Target, a DUF3168 domain-containing protein: MIEPLVKARIGNLAGGRVFPGIAPAGTKPPYITYTRVSGSRDWTLAGPSGALMAAVQVNAWAATPKEAAEIMEAALALLSPAGDDFACTGADDVPAVDDELTTKLHGAALEFSFIR

Starting design, a three-helix minibinder of 73 residues: SNIDVNIEKYRGQSKEELRGQIKHVEGYLERAEAKVRASTGESDAGRRAWYEVMAESARDQLVALRRLLAAKN

Here is the predicted structure of the unmutated complex.
């Protein structure tokens, strides 16, 4: 599963408020959420070479757009290097919106592509 | 199941607390699905895709929370 590997890299950001999926009720900003965006719940075959891939959307939620962007920059710095767990092949902007799903917070979102 | 989302945070919660968490995520899902339905134009394609990802994440989390609730005595 990709989720524990992401948590291991970024879990200390946002004061440790880093959650897969939807943050628990009562979570105060800032916090990070992340979820797989591929159709598989696990690593999938990325091509004929036998490489495996996963795509993960990371969202940083904060009281200001600047704070959300700063948290995302830190997450990018931690997720981008290759390691024993995976290598990052890309991080694409997801259009940030004023998100009524997460009342009165500012969001920054990237879709990360990982390979192992 | 690939959903072990926040499961460590939930294992110690009571049935009542877990029902509260389920209601929280159900509300989130309802709002996300409404946004997907409202995002009909080409200029909304990126916004719709984002809401679809969030809706799927909420559905997966509900599966995990409901299983945890069912497993409590």
């Amino acid at each position: 599963m990709i989720e524990p590997l992401v948590k291991a890299r970024i879990g200390n950001l946002a004061g440790g408020r880093v959650f897969p999926g939807i943050a628990p009720a009562g979570t105060k900003p800032p916090y990070i959420t992340y979820t797989r965006v591929s159709g598989s719940r696990d690593w999938t075959l990325a091509g004929p070479s036998g490489a495996l891939m996963a795509a993960v959307q990371v969202n940083a939620w904060a009281a200001t757009p600047k704070e959300a962007a700063e948290i995302m920059e830190a997450a990018l710095a931690l997720l981008s290097p290759a390691g024993d767990d995976f290598a990052c092949t890309g991080a694409d902007d997801v259009p940030a919106v004023d998100d009524e799903l997460t009342t009165k917070l500012h969001g920054a979102a990237l879709e990360f592509s990982f390979i192992r | 199941s690939n959903i072990d989302v926040n499961i460590e945070k939930y294992r110690g919660q009571s049935k009542e607390e877990l029902r509260g968490q389920i209601k929280h995520v159900e509300g989130y899902l309802e709002r996300a699905e409404a946004k997907v339905r409202a995002s009909t134009g080409e200029s909304d394609a990126g916004r719709r895709a984002w809401y679809e990802v969030m809706a799927e994440s909420a559905r997966d989390q509900l599966v995990a929370l409901r299983r945890l609730l069912a497993a409590k005595n």

The site combined strands and loops of the target. Binder helices 1 and 2 lay along the target stretch from Phe19 to Ala25. Helix 3 crossed target Val37 and Gln57, and both helices 2 and 3 reached the region around target Leu101. All structures here were computed rather than measured, and every statement about binding is a prediction drawn from a modeled interface.

## Variant 1: positions 3, 32, 47 and 60

The binder received methionine in place of Ile3, arginine in place of Ala32, glutamate in place of Arg47 and lysine in place of Asp60. Predicted affinity fell sharply against the start, which remained the current lead. Ile3, Ala32 and Asp60 had only grazed target Arg41, Leu101 and Arg36, respectively, and Arg47 had no stable partner. The variant could not be placed reliably, a result those slight contacts did not explain.

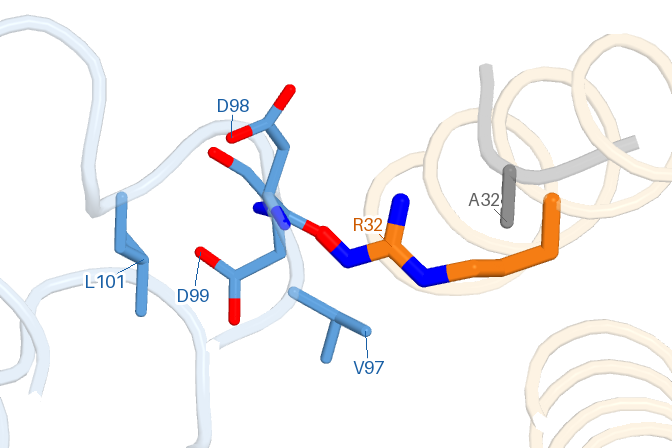
Arginine (orange) in place of Ala32 (gray), with target Val97, Asp98, Asp99 and Leu101 in blue. In every panel, a dashed line is a polar contact in that particular model; the text counts only contacts that most of the models share.

## Variant 2: position 21

With phenylalanine in place of Gln21, predicted affinity fell steeply. The helix 2 glutamine had rested against target Pro24 and hydrogen-bonded to the backbone of target Ala25. No dependable pose remained, perhaps because a bulky, nonpolar ring cannot supply that bond.

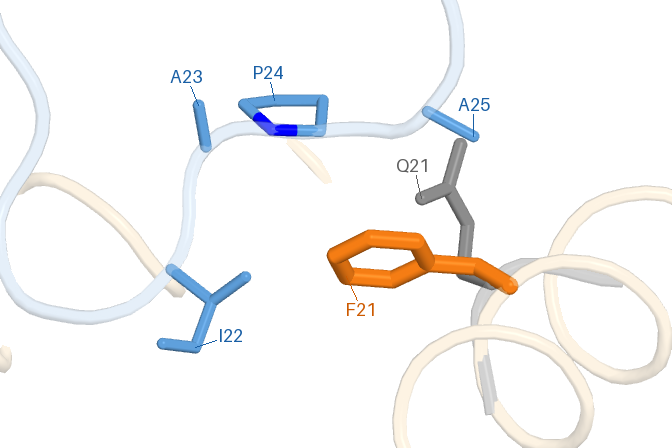
Phenylalanine in place of Gln21, overlaid on the earlier pose beside target Ile22 to Ala25.

## Variant 3: position 24

Methionine in place of His24 brought a large fall in predicted affinity. One helical turn from Gln21, the histidine had hydrogen-bonded to the target backbone at Ala23 and packed against Ala25. Methionine has no side-chain donor, which may be why the binder's placement became uncertain.

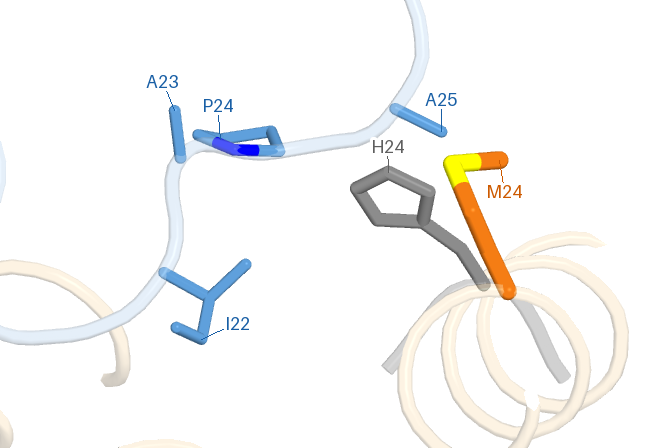
Methionine in place of His24, overlaid on the earlier pose beside target Ile22 to Ala25.

## Variant 4: position 56

With arginine in place of Glu56, predicted affinity rose sharply, and this variant became the current lead. The helix 3 glutamate had made no lasting contact, whereas arginine hydrogen-bonded to the backbone of target Arg36 and lay against target Gly39. Its length and hydrogen-bond donors probably suited this exposed backbone. Elsewhere, binder Arg31 gained packing against target Leu101, and binder Ser57 gained a hydrogen bond to target Thr35.

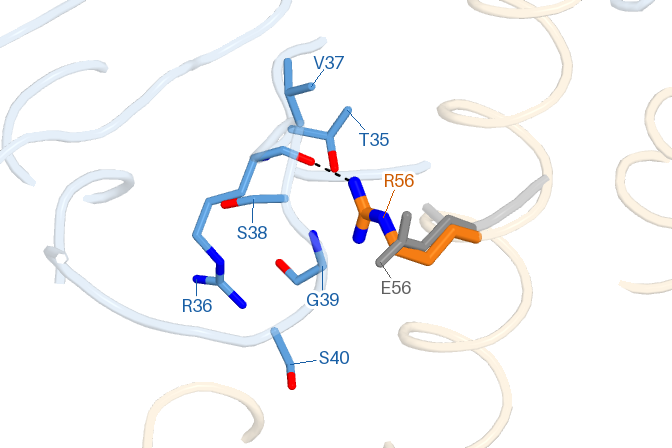
Arginine in place of Glu56, with target Thr35 to Ser40.

## Variant 5: positions 2, 31, 32 and 51

This variant had lysine in place of Asn2, tryptophan in place of Arg31, leucine in place of Ala32 and lysine in place of Tyr51. Predicted affinity fell far below the current lead's, and no credible pose emerged. Arg31, Ala32 and Tyr51 had all packed around target Leu101, with Arg31 hydrogen-bonded to its backbone and Tyr51 to target Asp98. Disruption of that cluster was a plausible cause, though no single mutation could be blamed.

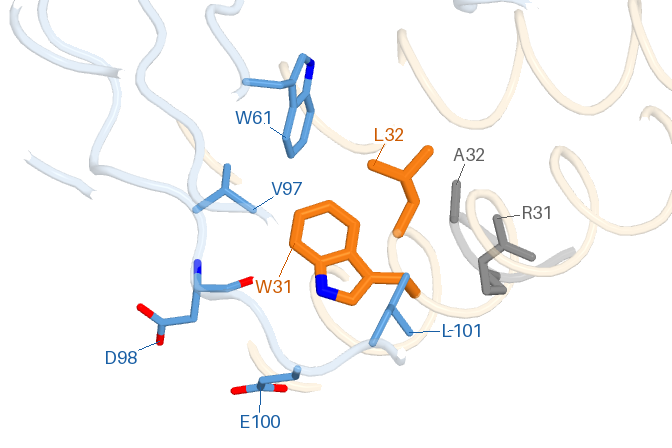
Tryptophan in place of Arg31 and leucine in place of Ala32, with target Trp61, Val97, Asp98, Glu100 and Leu101.

## Variant 6: position 57

Alanine in place of Ser57 left predicted affinity about level, and the current lead stood. Removing the hydroxyl cost the hydrogen bond to target Thr35, but alanine still packed against that residue. A small side chain seemed sufficient here.

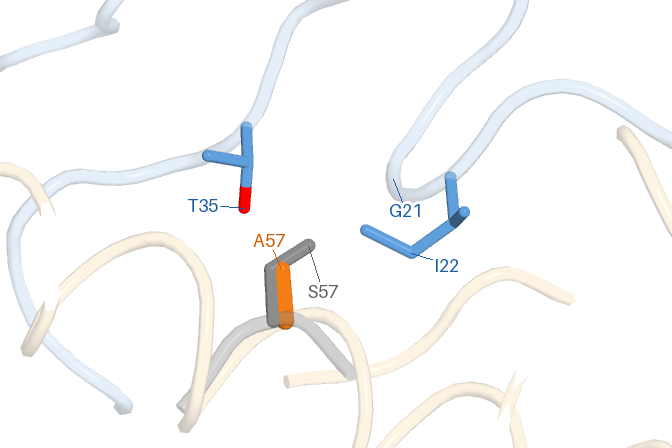
Alanine in place of Ser57, with target Gly21, Ile22 and Thr35.

## Variant 7: positions 2, 10, 21 and 47

The mutations were serine in place of Asn2, histidine in place of Tyr10, arginine in place of Gln21 and lysine in place of Arg47. Predicted affinity fell heavily, leaving no trustworthy pose. Tyr10 and Gln21 had both leaned on target Pro24, and Gln21 had hydrogen-bonded to the target backbone at Ala23 and Ala25. Asn2 and Arg47 had made little or no contact, so the changes beside that loop were the likelier cause.

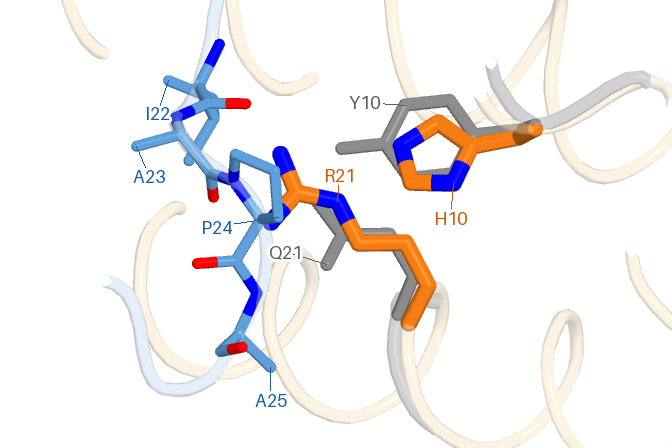
Arginine in place of Gln21 and histidine in place of Tyr10, overlaid on the earlier pose beside target Ile22 to Ala25.

## Variant 8: position 6

Glutamate in place of Asn6 made predicted affinity fall sharply. The helix 1 asparagine had touched target Glu3 and Pro20, and glutamate kept only Pro20. Binder Val25 lost target Ile22, and binder Trp50 lost its hydrogen bond to target Asn59 and its packing against target Trp61, although binder Val53 gained target Thr35. Repulsion from target Glu3 may have unsettled the wider interface.

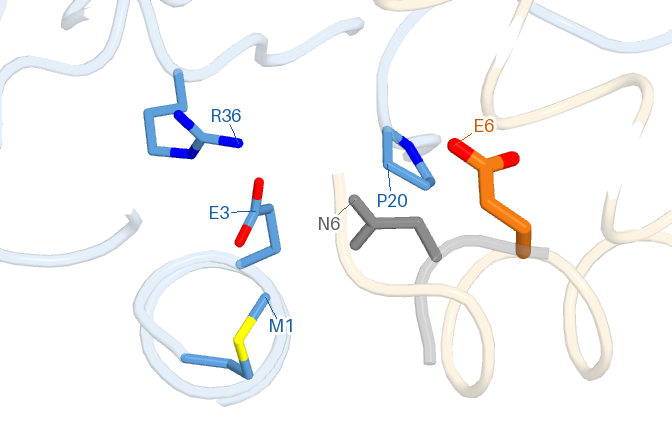
Glutamate in place of Asn6, with target Met1, Glu3, Pro20 and Arg36.

## Variant 9: positions 21, 24, 28 and 35

Helix 2 took histidine in place of Gln21, methionine in place of His24, phenylalanine in place of Tyr28 and arginine in place of Lys35. The fall in predicted affinity was large, and the pose was unresolved. Gln21 and His24 had bonded to the target backbone, Tyr28 had packed against target Ile22 and Leu101, and Lys35 had formed a salt bridge with target Glu100. The methionine had been damaging alone and might have sufficed, so the other mutations could not be judged.

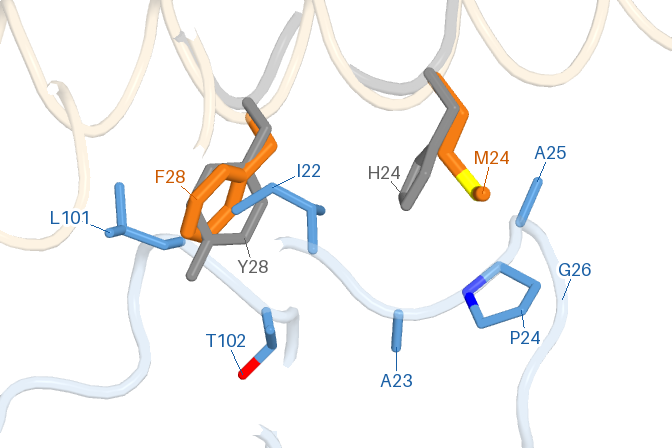
Phenylalanine in place of Tyr28 and methionine in place of His24, overlaid on the earlier pose near target Ile22 to Gly26 and Leu101.

## Variant 10: positions 35, 50, 51 and 57

This variant had arginine in place of Lys35, phenylalanine in place of Trp50, asparagine in place of Tyr51 and alanine in place of Ser57. Predicted affinity rose, and all four mutations joined Arg56 in the current lead.

The salt bridge from binder position 35 moved from target Glu100 to Asp99. Phe50 kept the tryptophan's packing against target Gln57, Trp61, Val94 and Val97, but gave up Asn59 and Leu101. Asn51 held no steady contact where tyrosine had engaged target Asp98 and Leu101. Ala57 still met target Thr35, without the hydrogen bond, and binder Arg56 lost its contacts with target Arg36 and Gly39.

The smaller ring may have fitted its largely nonpolar patch better, but the contacts did not clearly explain the gain. Only the alanine had been tried alone, with little effect.

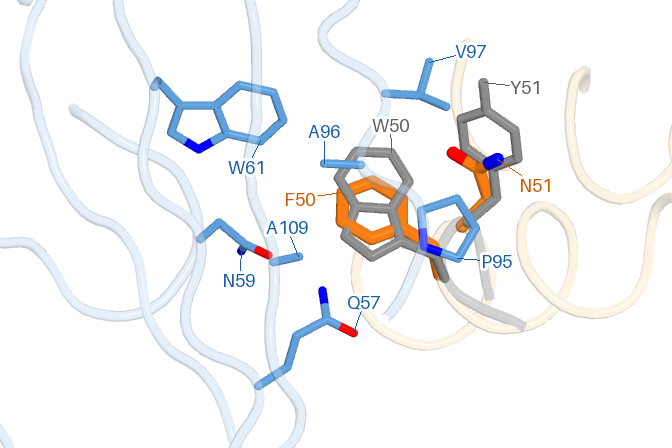
Phenylalanine in place of Trp50 and asparagine in place of Tyr51, with target residues including Gln57, Asn59, Trp61 and Val97.

## Variant 11: position 61

With leucine in place of Gln61, predicted affinity fell. The helix 3 glutamine had packed against target Ile22 and hydrogen-bonded to its backbone, whereas leucine only brushed it. The pose shifted, suggesting that the bond had helped hold it. Binder Tyr28, Phe50 and Met54 gained contacts with target Asp99, Val37 and Gly21, respectively, while binder Val25, Phe50 and Ala57 lost target Ile22, Trp61 and Thr35.

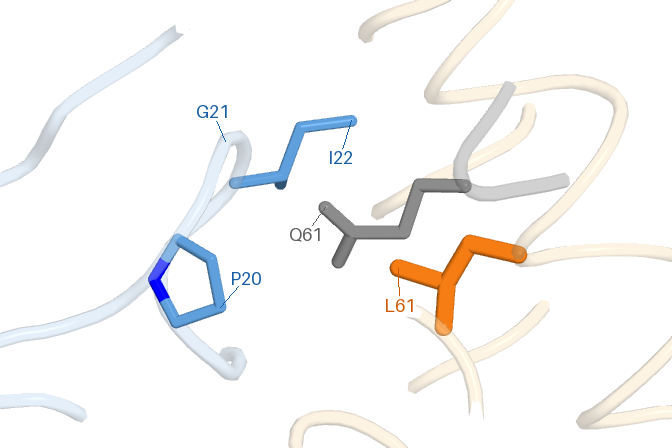
Leucine in place of Gln61, with target Pro20, Gly21 and Ile22.

## Variant 12: position 21

Tyrosine in place of Gln21 produced a steep fall in predicted affinity and no convincing pose. In the current lead, glutamine lay against target Pro24 and Ala25 and bonded to the latter's backbone. Tyrosine can donate a hydrogen bond, but its long, rigid side chain probably put the donor out of position.

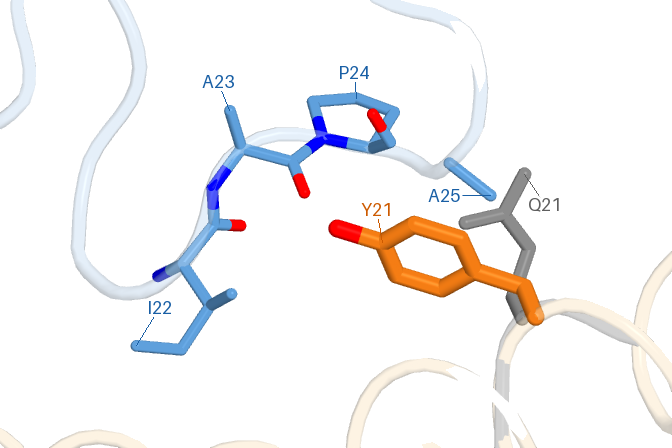
Tyrosine in place of Gln21, overlaid on the earlier pose beside target Ile22 to Ala25.

## Variant 13: position 21

With valine in place of Gln21, predicted affinity fell greatly, and the binder had no reliable placement. Valine's short, nonpolar side chain could not replace the bond to target Ala25. Excess bulk alone therefore seemed unlikely to explain this position's sensitivity.

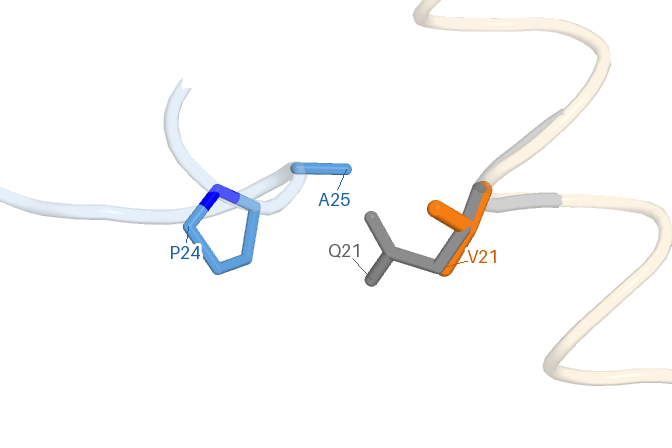
Valine in place of Gln21, overlaid on the earlier pose beside target Pro24 and Ala25.

## Variant 14: position 42

Proline in place of Glu42 left predicted affinity essentially unchanged and was not carried forward. Neither residue made steady contact from this early part of helix 3. The salt bridge between binder Arg35 and target Asp99 disappeared, suggesting that it contributed little.

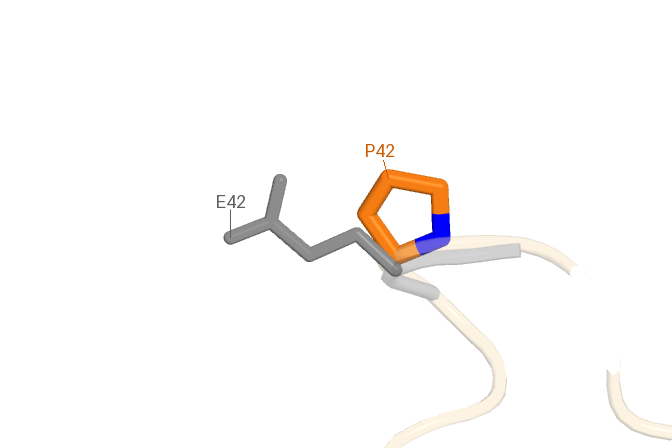
Proline in place of Glu42, with no target residue near enough to be drawn.

## Variant 15: positions 2, 21, 53 and 58

The binder took valine in place of Asn2, aspartate in place of Gln21, tyrosine in place of Val53 and phenylalanine in place of Ala58. Predicted affinity fell sharply, with no well-defined pose. Asn2 had only skimmed target Glu3, but Val53 had sat against target Val37 and Gln57, and Ala58 against target Ile22. Large rings may have crowded those surfaces, and aspartate lacks glutamine's donor for the backbone of target Ala25. These effects could not be separated.

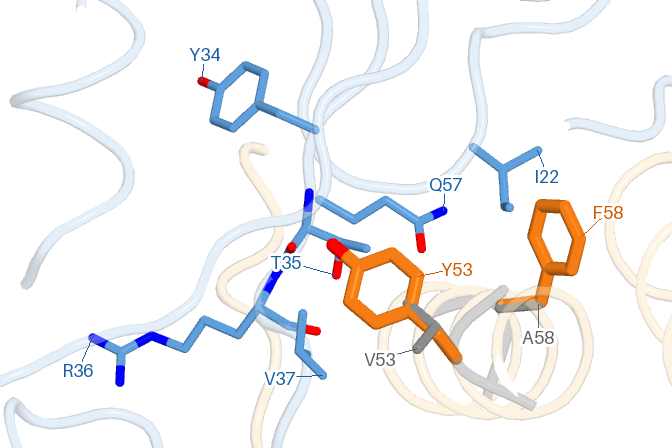
Tyrosine in place of Val53 and phenylalanine in place of Ala58, overlaid on the earlier pose near target Ile22, Tyr34 to Val37 and Gln57.

## Variant 16: positions 1, 31, 47 and 54

The mutations were phenylalanine in place of Ser1, tyrosine in place of Arg31, isoleucine in place of Arg47 and threonine in place of Met54. Predicted affinity fell a long way. The old residues had touched the target lightly at most, and the variant adopted a different pose. Phe1 made a backbone-to-backbone hydrogen bond with target Ala96, Tyr31 met target Val94 and Pro95, Ile47 met target Thr35, Val37 and Gln57, and Thr54 grazed target Pro95 and Val97. These new contacts apparently did not compensate for leaving the earlier arrangement.

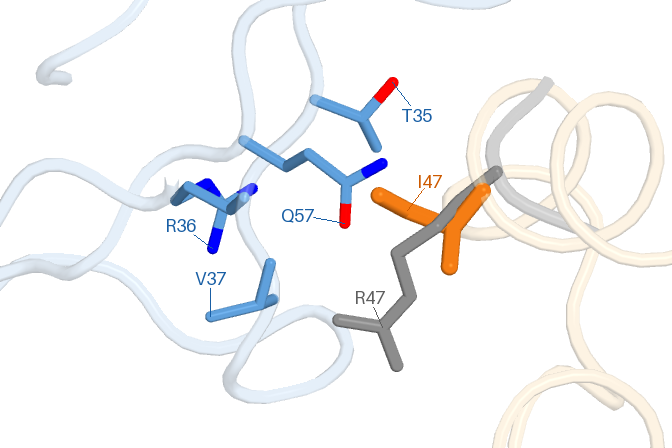
Isoleucine in place of Arg47, with the old binder overlaid on the new pose near target Thr35 to Val37 and Gln57.

## Variant 17: positions 1, 10, 21 and 50

This variant had threonine in place of Ser1, leucine in place of Tyr10, methionine in place of Gln21 and histidine in place of Phe50. Predicted affinity fell steeply, and the complex could not be modeled with confidence. Ser1 had scarcely reached target Met1, but Tyr10 and Gln21 had flanked target Pro24, and Phe50 had covered the patch around target Trp61 and Val94. Losing glutamine's amide and making that ring more polar could both have contributed.

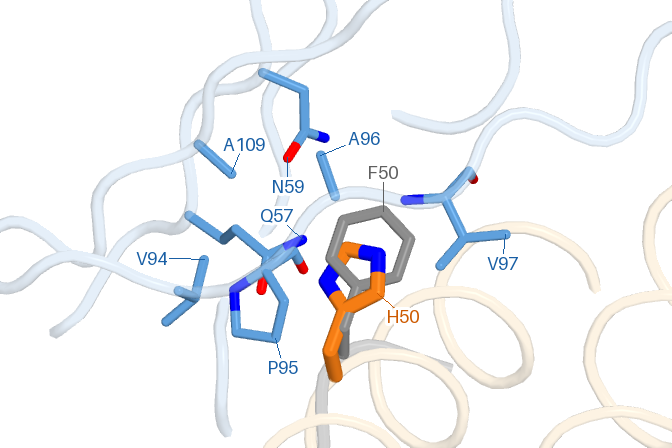
Histidine in place of Phe50, overlaid on the earlier pose near target Gln57, Asn59, Val94 to Val97 and Ala109.

## The resulting design

Variant 10 was the best overall, with a confidently modeled interface and predicted affinity far above the start's. It carried arginine in place of Lys35, phenylalanine in place of Trp50, asparagine in place of Tyr51, arginine in place of Glu56 and alanine in place of Ser57.

Final sequence: SNIDVNIEKYRGQSKEELRGQIKHVEGYLERAEARVRASTGESDAGRRAFNEVMARAARDQLVALRRLLAAKN

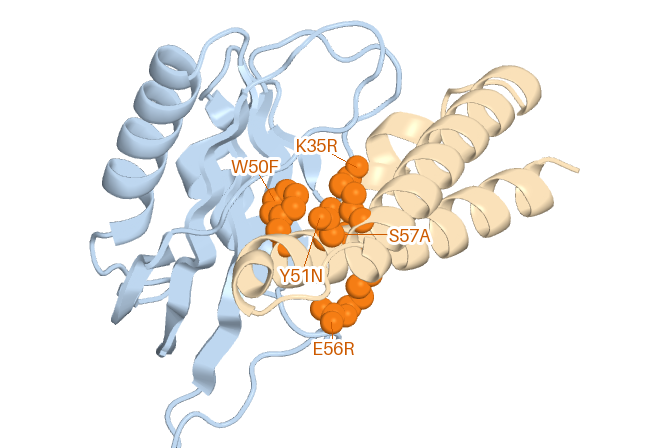
The whole final complex, with the target pale blue, the binder pale orange and side chains that differ from the start as orange spheres.

The predictions favored polar side chains that hydrogen-bond to the target's loop backbone: binder Gln21 to target Ala25, His24 to Ala23 and Gln61 to Ile22. Around them, binder Val5, Asn6, Lys9 and Tyr10 covered target Phe19, Pro20 and Pro24, while binder Val25, Tyr28 and Ala58 enclosed target Ile22.

On helix 3, they favored arginine at position 56, which in the final model bonded to the backbone of target Val37 and lay against Ser38. The best design also had an aromatic ring at 50 against target Gln57, Trp61, Val94 and Val97, and a small residue at 57, where serine and alanine served about equally.

The predictions argued against replacing binder Gln21, His24 or Gln61, and against glutamate at position 6 beside target Glu3. Less certainly, since these came only in combination with other mutations, they disfavored large rings at binder positions 53 and 58 and histidine at 50.